The binder, a nanobody, covers a patch of a bacterial toxin made of helices, neighbouring strands and the loop near the toxin's N-terminus. This surface mixes aromatic side chains with charges of both signs.

Target sequence: MTKQMINYVTVPEFDKDFKTLSKKFRTLEKDFGHMKKYTIETFYEKGVPTTAFVPIEGFCGENYTSNKMRKFSCQSLKGRGSASGIRVIFIWEEETRKITFIEIYFKADQANENKERLQKFIKENFG

Starting binder: EVQLVESGGGLVQAGDSLRLSCTASGRIFIFPSMAWFRQAPGKEREFVSVIDRSDGSTDYADSVRGRFSISADSAKNTVYLQMNSLKPEDTAVYYCAVSSWSNVSLLSSPSQYAHWGQGTQVTVSS

The two are predicted to dock like this:
């Protein structure tokens, strides 16, 4: 089986989101790494189906898919399992096998993703 | 960006133990895997050990298995290499490195690592 590495990048706004949330949720870095390994890489590298993230309607194109991860386990949010309320927005590009992390937020602080941020990124990068 | 600082190297005698540390700073959250490599004069950089800090999984080169132990302190963004029963052939510059890839059993090639420390010298005399 051919090994295919995913290229991970972040936008500057994601880095700021992550830093802010890490102050509130001290396990976030470990949880994020766990999510990458057992959800993202399991789906994109091994083809194992998941319900943890879904495409965002209206923000997908021929060569990219915007996704919202709704099942994110956060150890700092004890007793909630994957229903932690942490949301991750990311874009997958099939040809380059690239994932760009756009936004991470806590649902109690922000009900939905910032669609203007997502729309701007798509316009600048995919036209 | 990402900075890696190794420490703990030195001159010891065969049979001694030594503990190396690697502290990471910067944008490390995208890099769950941290590894040790080593390079003796005139030789290629060789894999020693790796840990995935997200789940604690580890792997070791056969030449060090059973003698070396890798561990992580997530609170300090630090990875340790405990080196026991040191031999003259363990003499090398030891480098810390990070990878965004999570499958430790496949992370033995230097080309899989995005950022590297400056290295710390370990010298084992007989």
């Amino acid at each position: 089986m051919t090994k295919q590495m995913i290229n991970y990048v972040t936008v500057p706004e994601f880095d700021k989101d992550f830093k802010t949330l890490s102050k509130k949720f001290r396990t976030l870095e470990k949880d994020f790494g766990h999510m990458k390994k057992y959800t993202i890489e399991t789906f994109y590298e091994k083809g194992v189906p998941t319900t943890a993230f879904v495409p965002i309607e209206g923000f997908c194109g021929e060569n990219y898919t915007s996704n919202k991860m709704r099942k994110f386990s956060c150890q700092s949010l004890k007793g909630r399992g994957s229903a932690s309320g942490i949301r991750v927005i990311f874009i997958w590009e099939e040809e380059t096998r690239k994932i760009t992390f756009i936004e991470i937020y806590f649902k109690a602080d922000q009900a939905n993703e910032n669609k203007e941020r997502l729309q701007k990124f798509i316009k600048e990068n995919f036209g | 960006e990402v900075q890696l600082v190794e420490s703990g190297g030195g001159l010891v005698q065969a049979g001694d133990s030594l503990r190396l540390s690697c502290t990471a700073s910067g944008r490390i959250f995208i890099f769950p895997s941290m590894a040790w490599f080593r390079q003796a004069p005139g030789k290629e950089r060789e894999f020693v050990s790796v840990i995935d800090r997200s789940d604690g999984s580890t792997d070791y080169a056969d030449s060090v298995r059973g003698r070396f132990s890798i561990s992580a302190d997530s609170a300090k963004n630090t990875v340790y290499l405990q080196m026991n029963s040191l031999k003259p052939e363990d003499t090398a510059v030891y480098y810390c490195a990070v990878s965004s890839w999570s499958n430790v059993s496949l992370l033995s090639s230097p080309s899989q690592y995005a950022h590297w420390g400056q290295g710390t010298q370990v010298t084992v005399s007989s």

All structures and binding effects here come from computation, and none is an experimental finding. Residues are numbered sequentially along each chain, without an antibody numbering scheme. Each step mutates the incumbent, the best design so far, and is compared with it.

## Step 1: Ser102

In the binder's CDR3, Ser102 rests against the target's Lys37, hydrogen-bonds to it through the backbone, and also bonds to Glu41. Does Ser102 to Asn leave affinity intact?

Prediction: No, affinity drops. The variant cannot be placed reliably on the target, so its contacts are unknown. The larger amide may not fit where the hydroxyl does.

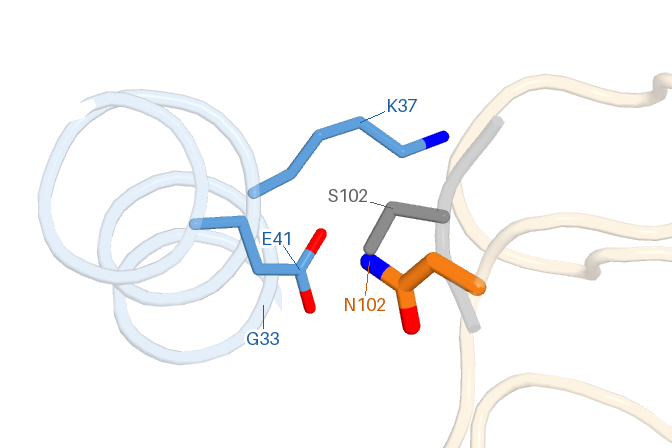
Ser102 to Asn near Gly33, Lys37 and Glu41, with the old side chain gray, the new one orange and target residues blue. These views use one predicted model apiece and draw its polar contacts as dashes; the text follows the consensus of the predictions, so the two can differ.

## Step 2: Ile28

Ile28, in CDR1, lies against the target's Glu29. What's the binding verdict on Ile28 to Pro?

Prediction: Unfavorable, with weaker binding. No dependable pose emerges. Proline restricts the backbone and may distort the loop.

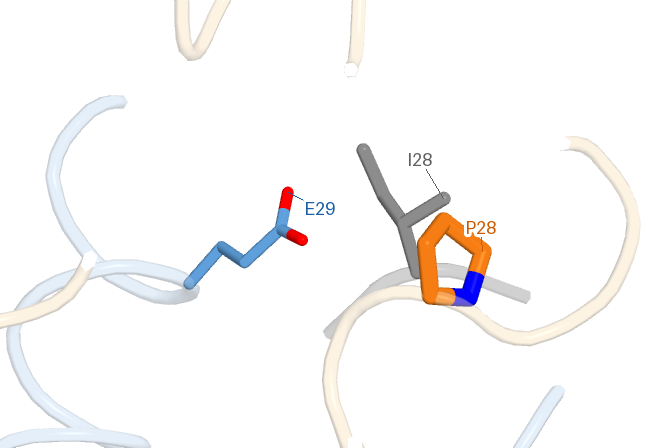
Ile28 to Pro beside the target's Glu29.

## Step 3: Arg53

Arg53, in CDR2, forms a salt bridge with the target's Glu29. Could Arg53 to Glu give the binder a tighter hold?

Prediction: No, a looser hold. The binding geometry is uncertain, but losing the positive partner for Glu29 is a likely cost, and two neighbouring acids would repel.

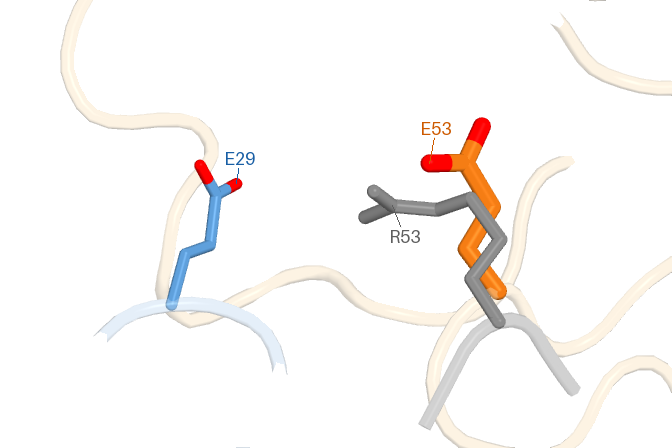
Arg53 to Glu beside the target's Glu29.

## Step 4: Ser100

Ser100, in CDR3, only grazes the target's Ile6, Tyr8, Lys36 and Glu41. Does affinity survive Ser100 to Glu?

Prediction: No, it falls, and the variant's position is unresolved. A lightly contacting residue may still have little room for a longer, charged replacement.

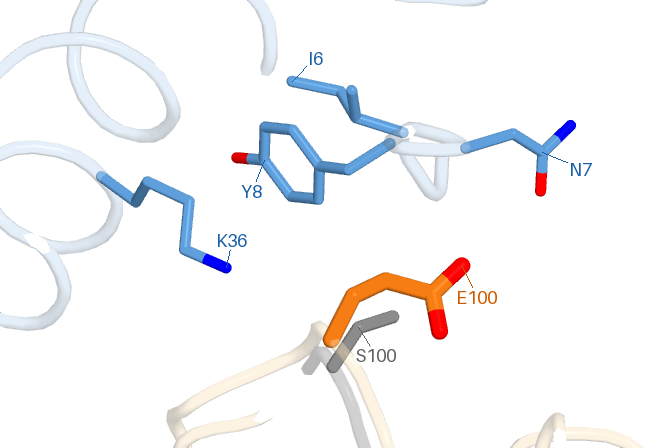
Ser100 to Glu near the target's Ile6, Asn7, Tyr8 and Lys36.

## Step 5: Ile30 and Ser100

CDR1's Ile30 makes a backbone hydrogen bond to the target's Lys36, which Ser100 also brushes. What's the verdict on Ile30 to Lys together with Ser100 to Tyr?

Prediction: Unfavorable, as binding weakens. Without a trustworthy pose, charge repulsion at 30 and crowding at 100 are only possibilities, and neither mutation can be singled out.

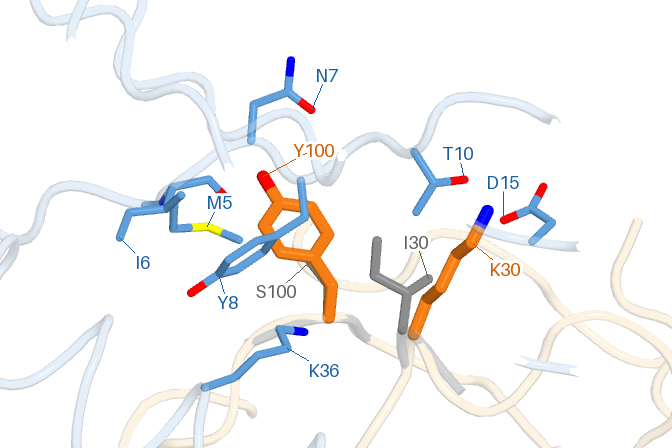
Ile30 to Lys and Ser100 to Tyr, overlaid on the incumbent's pose near the target's Tyr8, Thr10 and Lys36.

## Step 6: Arg27

CDR1's Arg27 hydrogen-bonds to the target's Thr10 and lies against Asp15, forming a salt bridge. Could Arg27 to His tighten the hold?

Prediction: No, the hold stays similar, and the incumbent remains. The pose is uncertain, so contacts cannot explain why a shorter, mostly neutral side chain is tolerated.

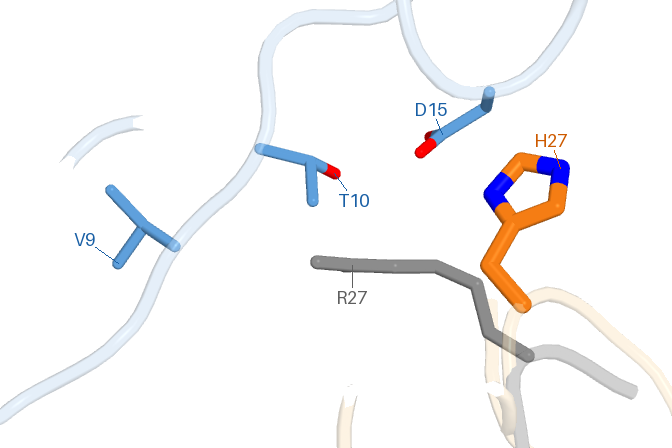
Arg27 to His near the target's Val9, Thr10 and Asp15.

## Step 7: Arg53 and Trp101

Arg53 pairs with the target's Glu29, while CDR3's Trp101 covers its Lys3, Gln4 and Met5. Do Arg53 to Leu and Trp101 to Met leave affinity intact?

Prediction: No, affinity declines. No clear binding mode appears. Losing the charge, the broad ring or both could be responsible.

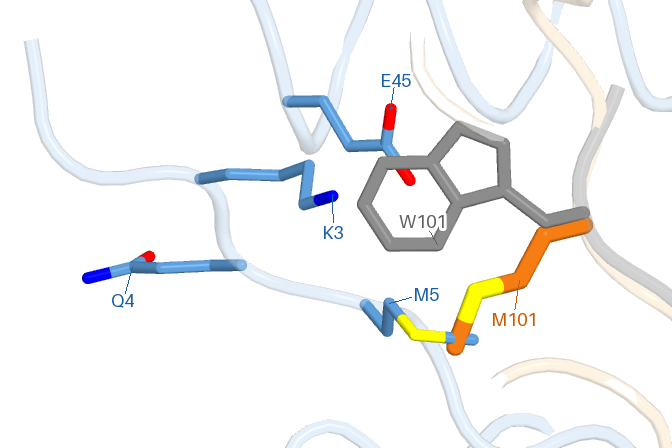
Trp101 to Met, overlaid on the incumbent's pose near the target's Lys3, Gln4, Met5 and Glu45.

## Step 8: Ser102

Ser102 still engages the target's Lys37 and Glu41. What's the binding verdict on Ser102 to Thr?

Prediction: Unfavorable, with weaker binding and no settled pose. Threonine keeps the hydroxyl, so its extra methyl group or different backbone preference may be the obstacle.

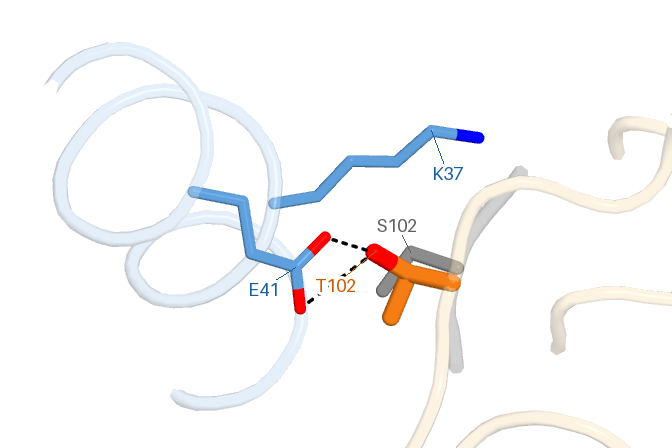
Ser102 to Thr near the target's Lys37 and Glu41.

## Step 9: Asp55 and Trp101

CDR2's Asp55 lies against the target's Lys37 and Tyr38, with a salt bridge to the first and a hydrogen bond to the second. Trp101 covers the target's N-terminal loop. Could Asp55 to Asn with Trp101 to Leu give a tighter hold?

Prediction: No, a looser one, and the variant's placement is doubtful. Again a charge and a ring disappear together, so their effects cannot be separated.

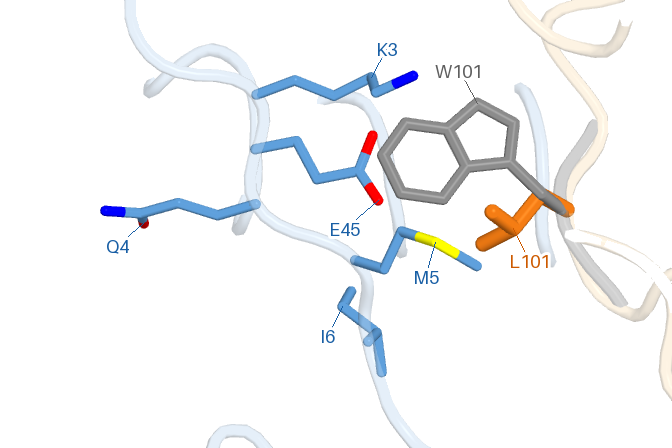
Trp101 to Leu, overlaid on the incumbent's pose near the target's Lys3, Gln4, Met5 and Ile6.

## Step 10: Asp52

Asp52, in CDR2, forms a salt bridge with the target's Lys37. Is affinity preserved by Asp52 to Glu?

Prediction: No, it drops. The new contacts cannot be established. Since the charge is unchanged, the added length probably misplaces the carboxylate or disturbs the loop.

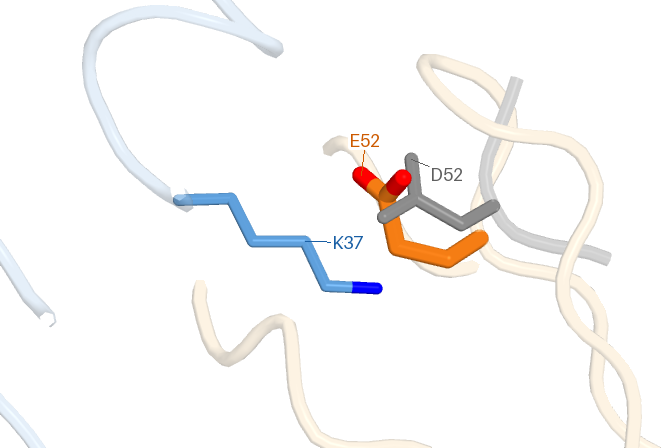
Asp52 to Glu beside the target's Lys37.

## Step 11: Ile28

Ile28 leans on the target's Glu29. What's the verdict on Ile28 to Tyr?

Prediction: Unfavorable, as binding is weaker. No reliable complex results. Like proline, tyrosine gives up isoleucine's compact branched shape, which this spot may prefer.

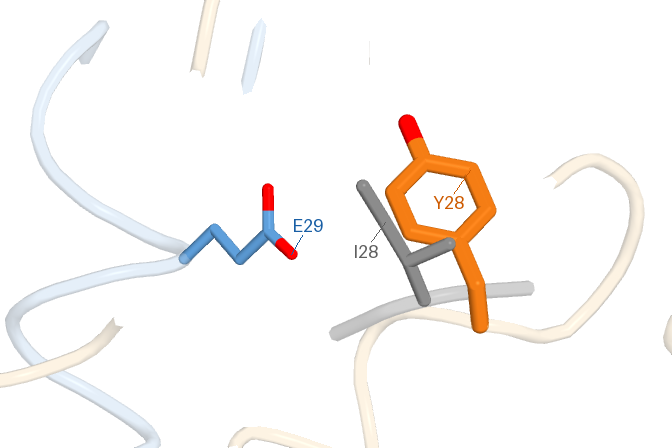
Ile28 to Tyr beside the target's Glu29.

## Step 12: Ile30

Ile30 bonds to the target's Lys36 through its backbone. Could Ile30 to Phe strengthen the hold?

Prediction: No, the hold loosens, and the pose is unclear. Phenylalanine is also hydrophobic, which suggests that the ring's shape or size is at fault.

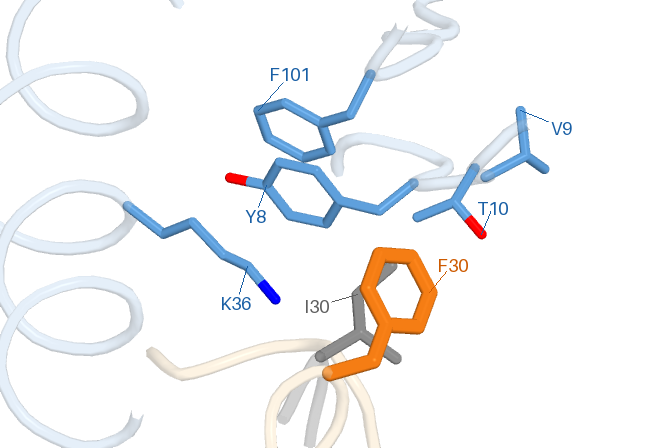
Ile30 to Phe near the target's Tyr8, Val9, Thr10, Lys36 and Phe101.

## Step 13: Ile30

The incumbent retains Ile30 and its backbone bond to the target's Lys36. Does Ile30 to Trp leave affinity intact?

Prediction: No, affinity falls. This variant also lacks a convincing pose, and it supports the inference that aromatic bulk fits poorly here.

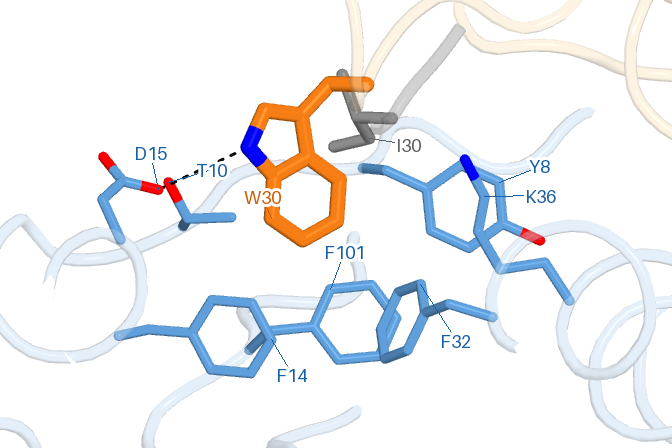
Ile30 to Trp near the target's Tyr8, Phe14, Phe32, Lys36 and Phe101.

## Step 14: Ser102

Ser102 touches both a positive and a negative target residue, Lys37 and Glu41. What's the binding verdict on Ser102 to Asp?

Prediction: Unfavorable, with weaker binding and undetermined contacts. Glu41 might repel the acid, but neutral Asn and Thr also fare worse, so limited space is the simpler inference.

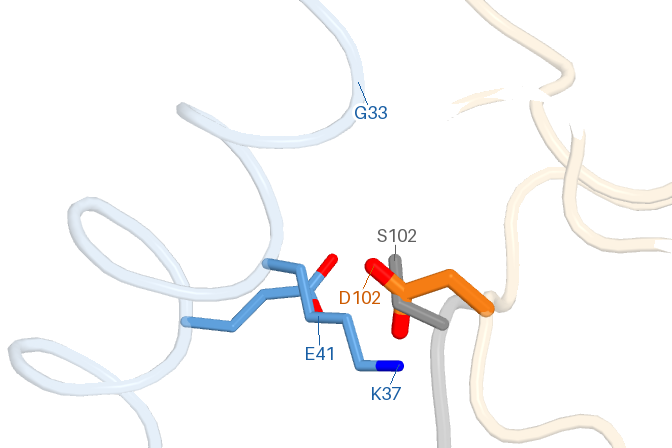
Ser102 to Asp near the target's Gly33, Lys37 and Glu41.

## Step 15: Phe29

CDR1's Phe29 nestles against the target's Thr10, Phe14, Phe18, Glu29 and Phe32. Could Phe29 to Trp give the binder a tighter hold?

Prediction: Yes, a tighter hold, and this variant becomes the incumbent. Trp29 presses against the target's Phe14, Asp15 and Phe18 and hydrogen-bonds to Asp15, leaving the other former partners. The binder's Ile30 loses its bond to Lys36 but reaches the target's Phe101. Tryptophan probably suits this site because it combines an aromatic face with an NH donor for the nearby acid.

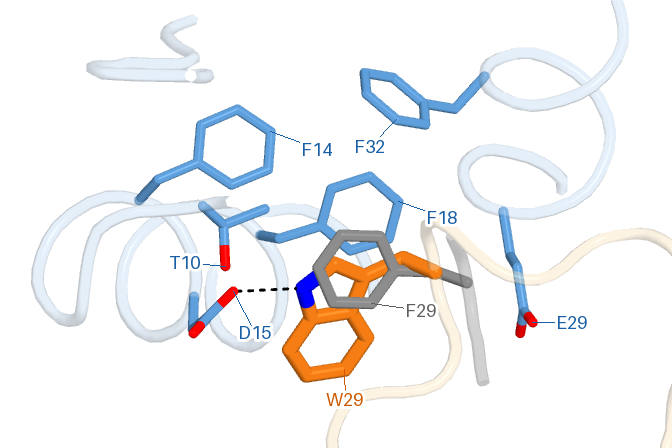
Phe29 to Trp among the target's Thr10, Phe14, Asp15, Phe18, Glu29 and Phe32.

## Step 16: Ile28

Next to the new Trp29, Ile28 still rests on the target's Glu29. Does Ile28 to Thr leave affinity intact?

Prediction: Affinity actually increases, and Thr28 joins Trp29 in the incumbent. Thr28 hydrogen-bonds to the target's Glu29, which Trp29 now touches too. Threonine likely helps by keeping a branched shape while offering the carboxylate a hydroxyl. Tyrosine also has a hydroxyl, but on a much longer frame, and it was tried before Trp29 was present.

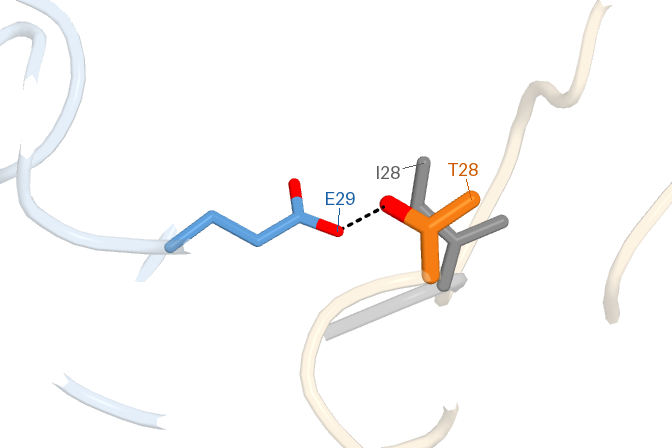
Ile28 to Thr beside the target's Glu29.

## Step 17: Pro32 and Ser33

In CDR1, Pro32 just skims the target's Lys36, and Ser33 makes no lasting target contact. What's the verdict on Pro32 to Asp together with Ser33 to Asn?

Prediction: Favorable, with much stronger binding, and both mutations are kept. Asp32 forms a salt bridge with Lys36, while Asn33 has no stable partner on the target. Trp29 gains contact with the target's Phe32 and a backbone hydrogen bond to Lys36, and Ile30 reaches Val9. In CDR2, Ser54 loses touch with the target's His34, and Asp55 leaves Tyr38. The new charge pair and a reshaped loop are plausible causes, but neither mutation was tried alone.

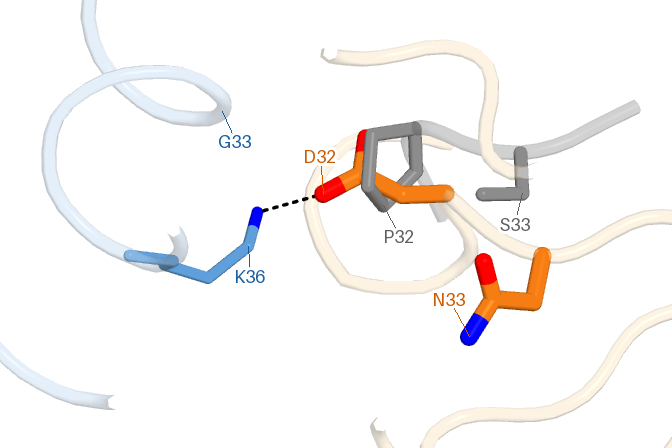
Pro32 to Asp and Ser33 to Asn near the target's Gly33 and Lys36.

## The resulting design

The best design overall carries Thr28, Trp29, Asp32 and Asn33, all in CDR1. It is predicted to bind far better than the start, with a confidently modelled interface.

Final binder: EVQLVESGGGLVQAGDSLRLSCTASGRTWIFDNMAWFRQAPGKEREFVSVIDRSDGSTDYADSVRGRFSISADSAKNTVYLQMNSLKPEDTAVYYCAVSSWSNVSLLSSPSQYAHWGQGTQVTVSS

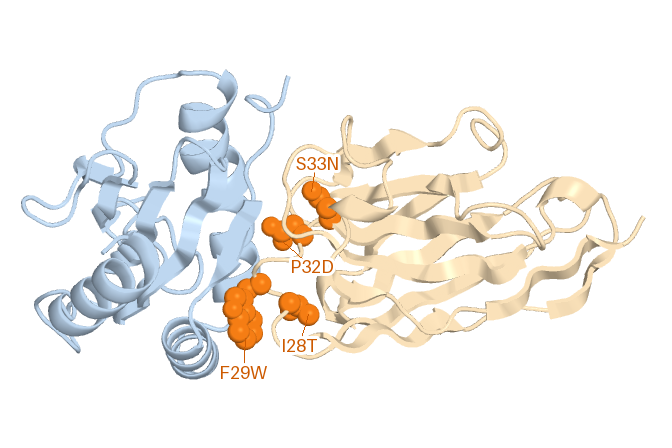
The final complex, with the target pale blue, the binder pale orange and the mutated side chains as orange spheres.

## What this target wants

The predictions favor a CDR1 that serves both the aromatic patch and its charged rim. Trp29 covers the target's Phe14, Phe18 and Phe32 and bonds to Asp15, while Ile30 fits against Tyr8, Val9, Thr10 and Phe101. Position 28 suits a small hydrogen-bond donor for the target's Glu29, and Asp32, introduced with Asn33, answers Lys36. Arg27 pairs with Asp15, although histidine fares similarly in the starting design.

In CDR2, they favor keeping the short acid Asp52 opposite the target's Lys37, and the positive Arg53 opposite its Glu29.

In CDR3, they favor small serines at 100 and 102. In the final model these form backbone hydrogen bonds with the target's Tyr8 and Ile6, respectively, and Ser102 also bonds to Glu45. Trp101 lies along the target's Met5, Ile6 and Asn7, although it was never mutated alone.

The predictions argue against proline or tyrosine at 28, aromatic rings at 30, glutamate at 52, 53 or 100, and even modest enlargement at 102. These cautions are less certain, because they come from variants of the starting design whose poses remain unresolved.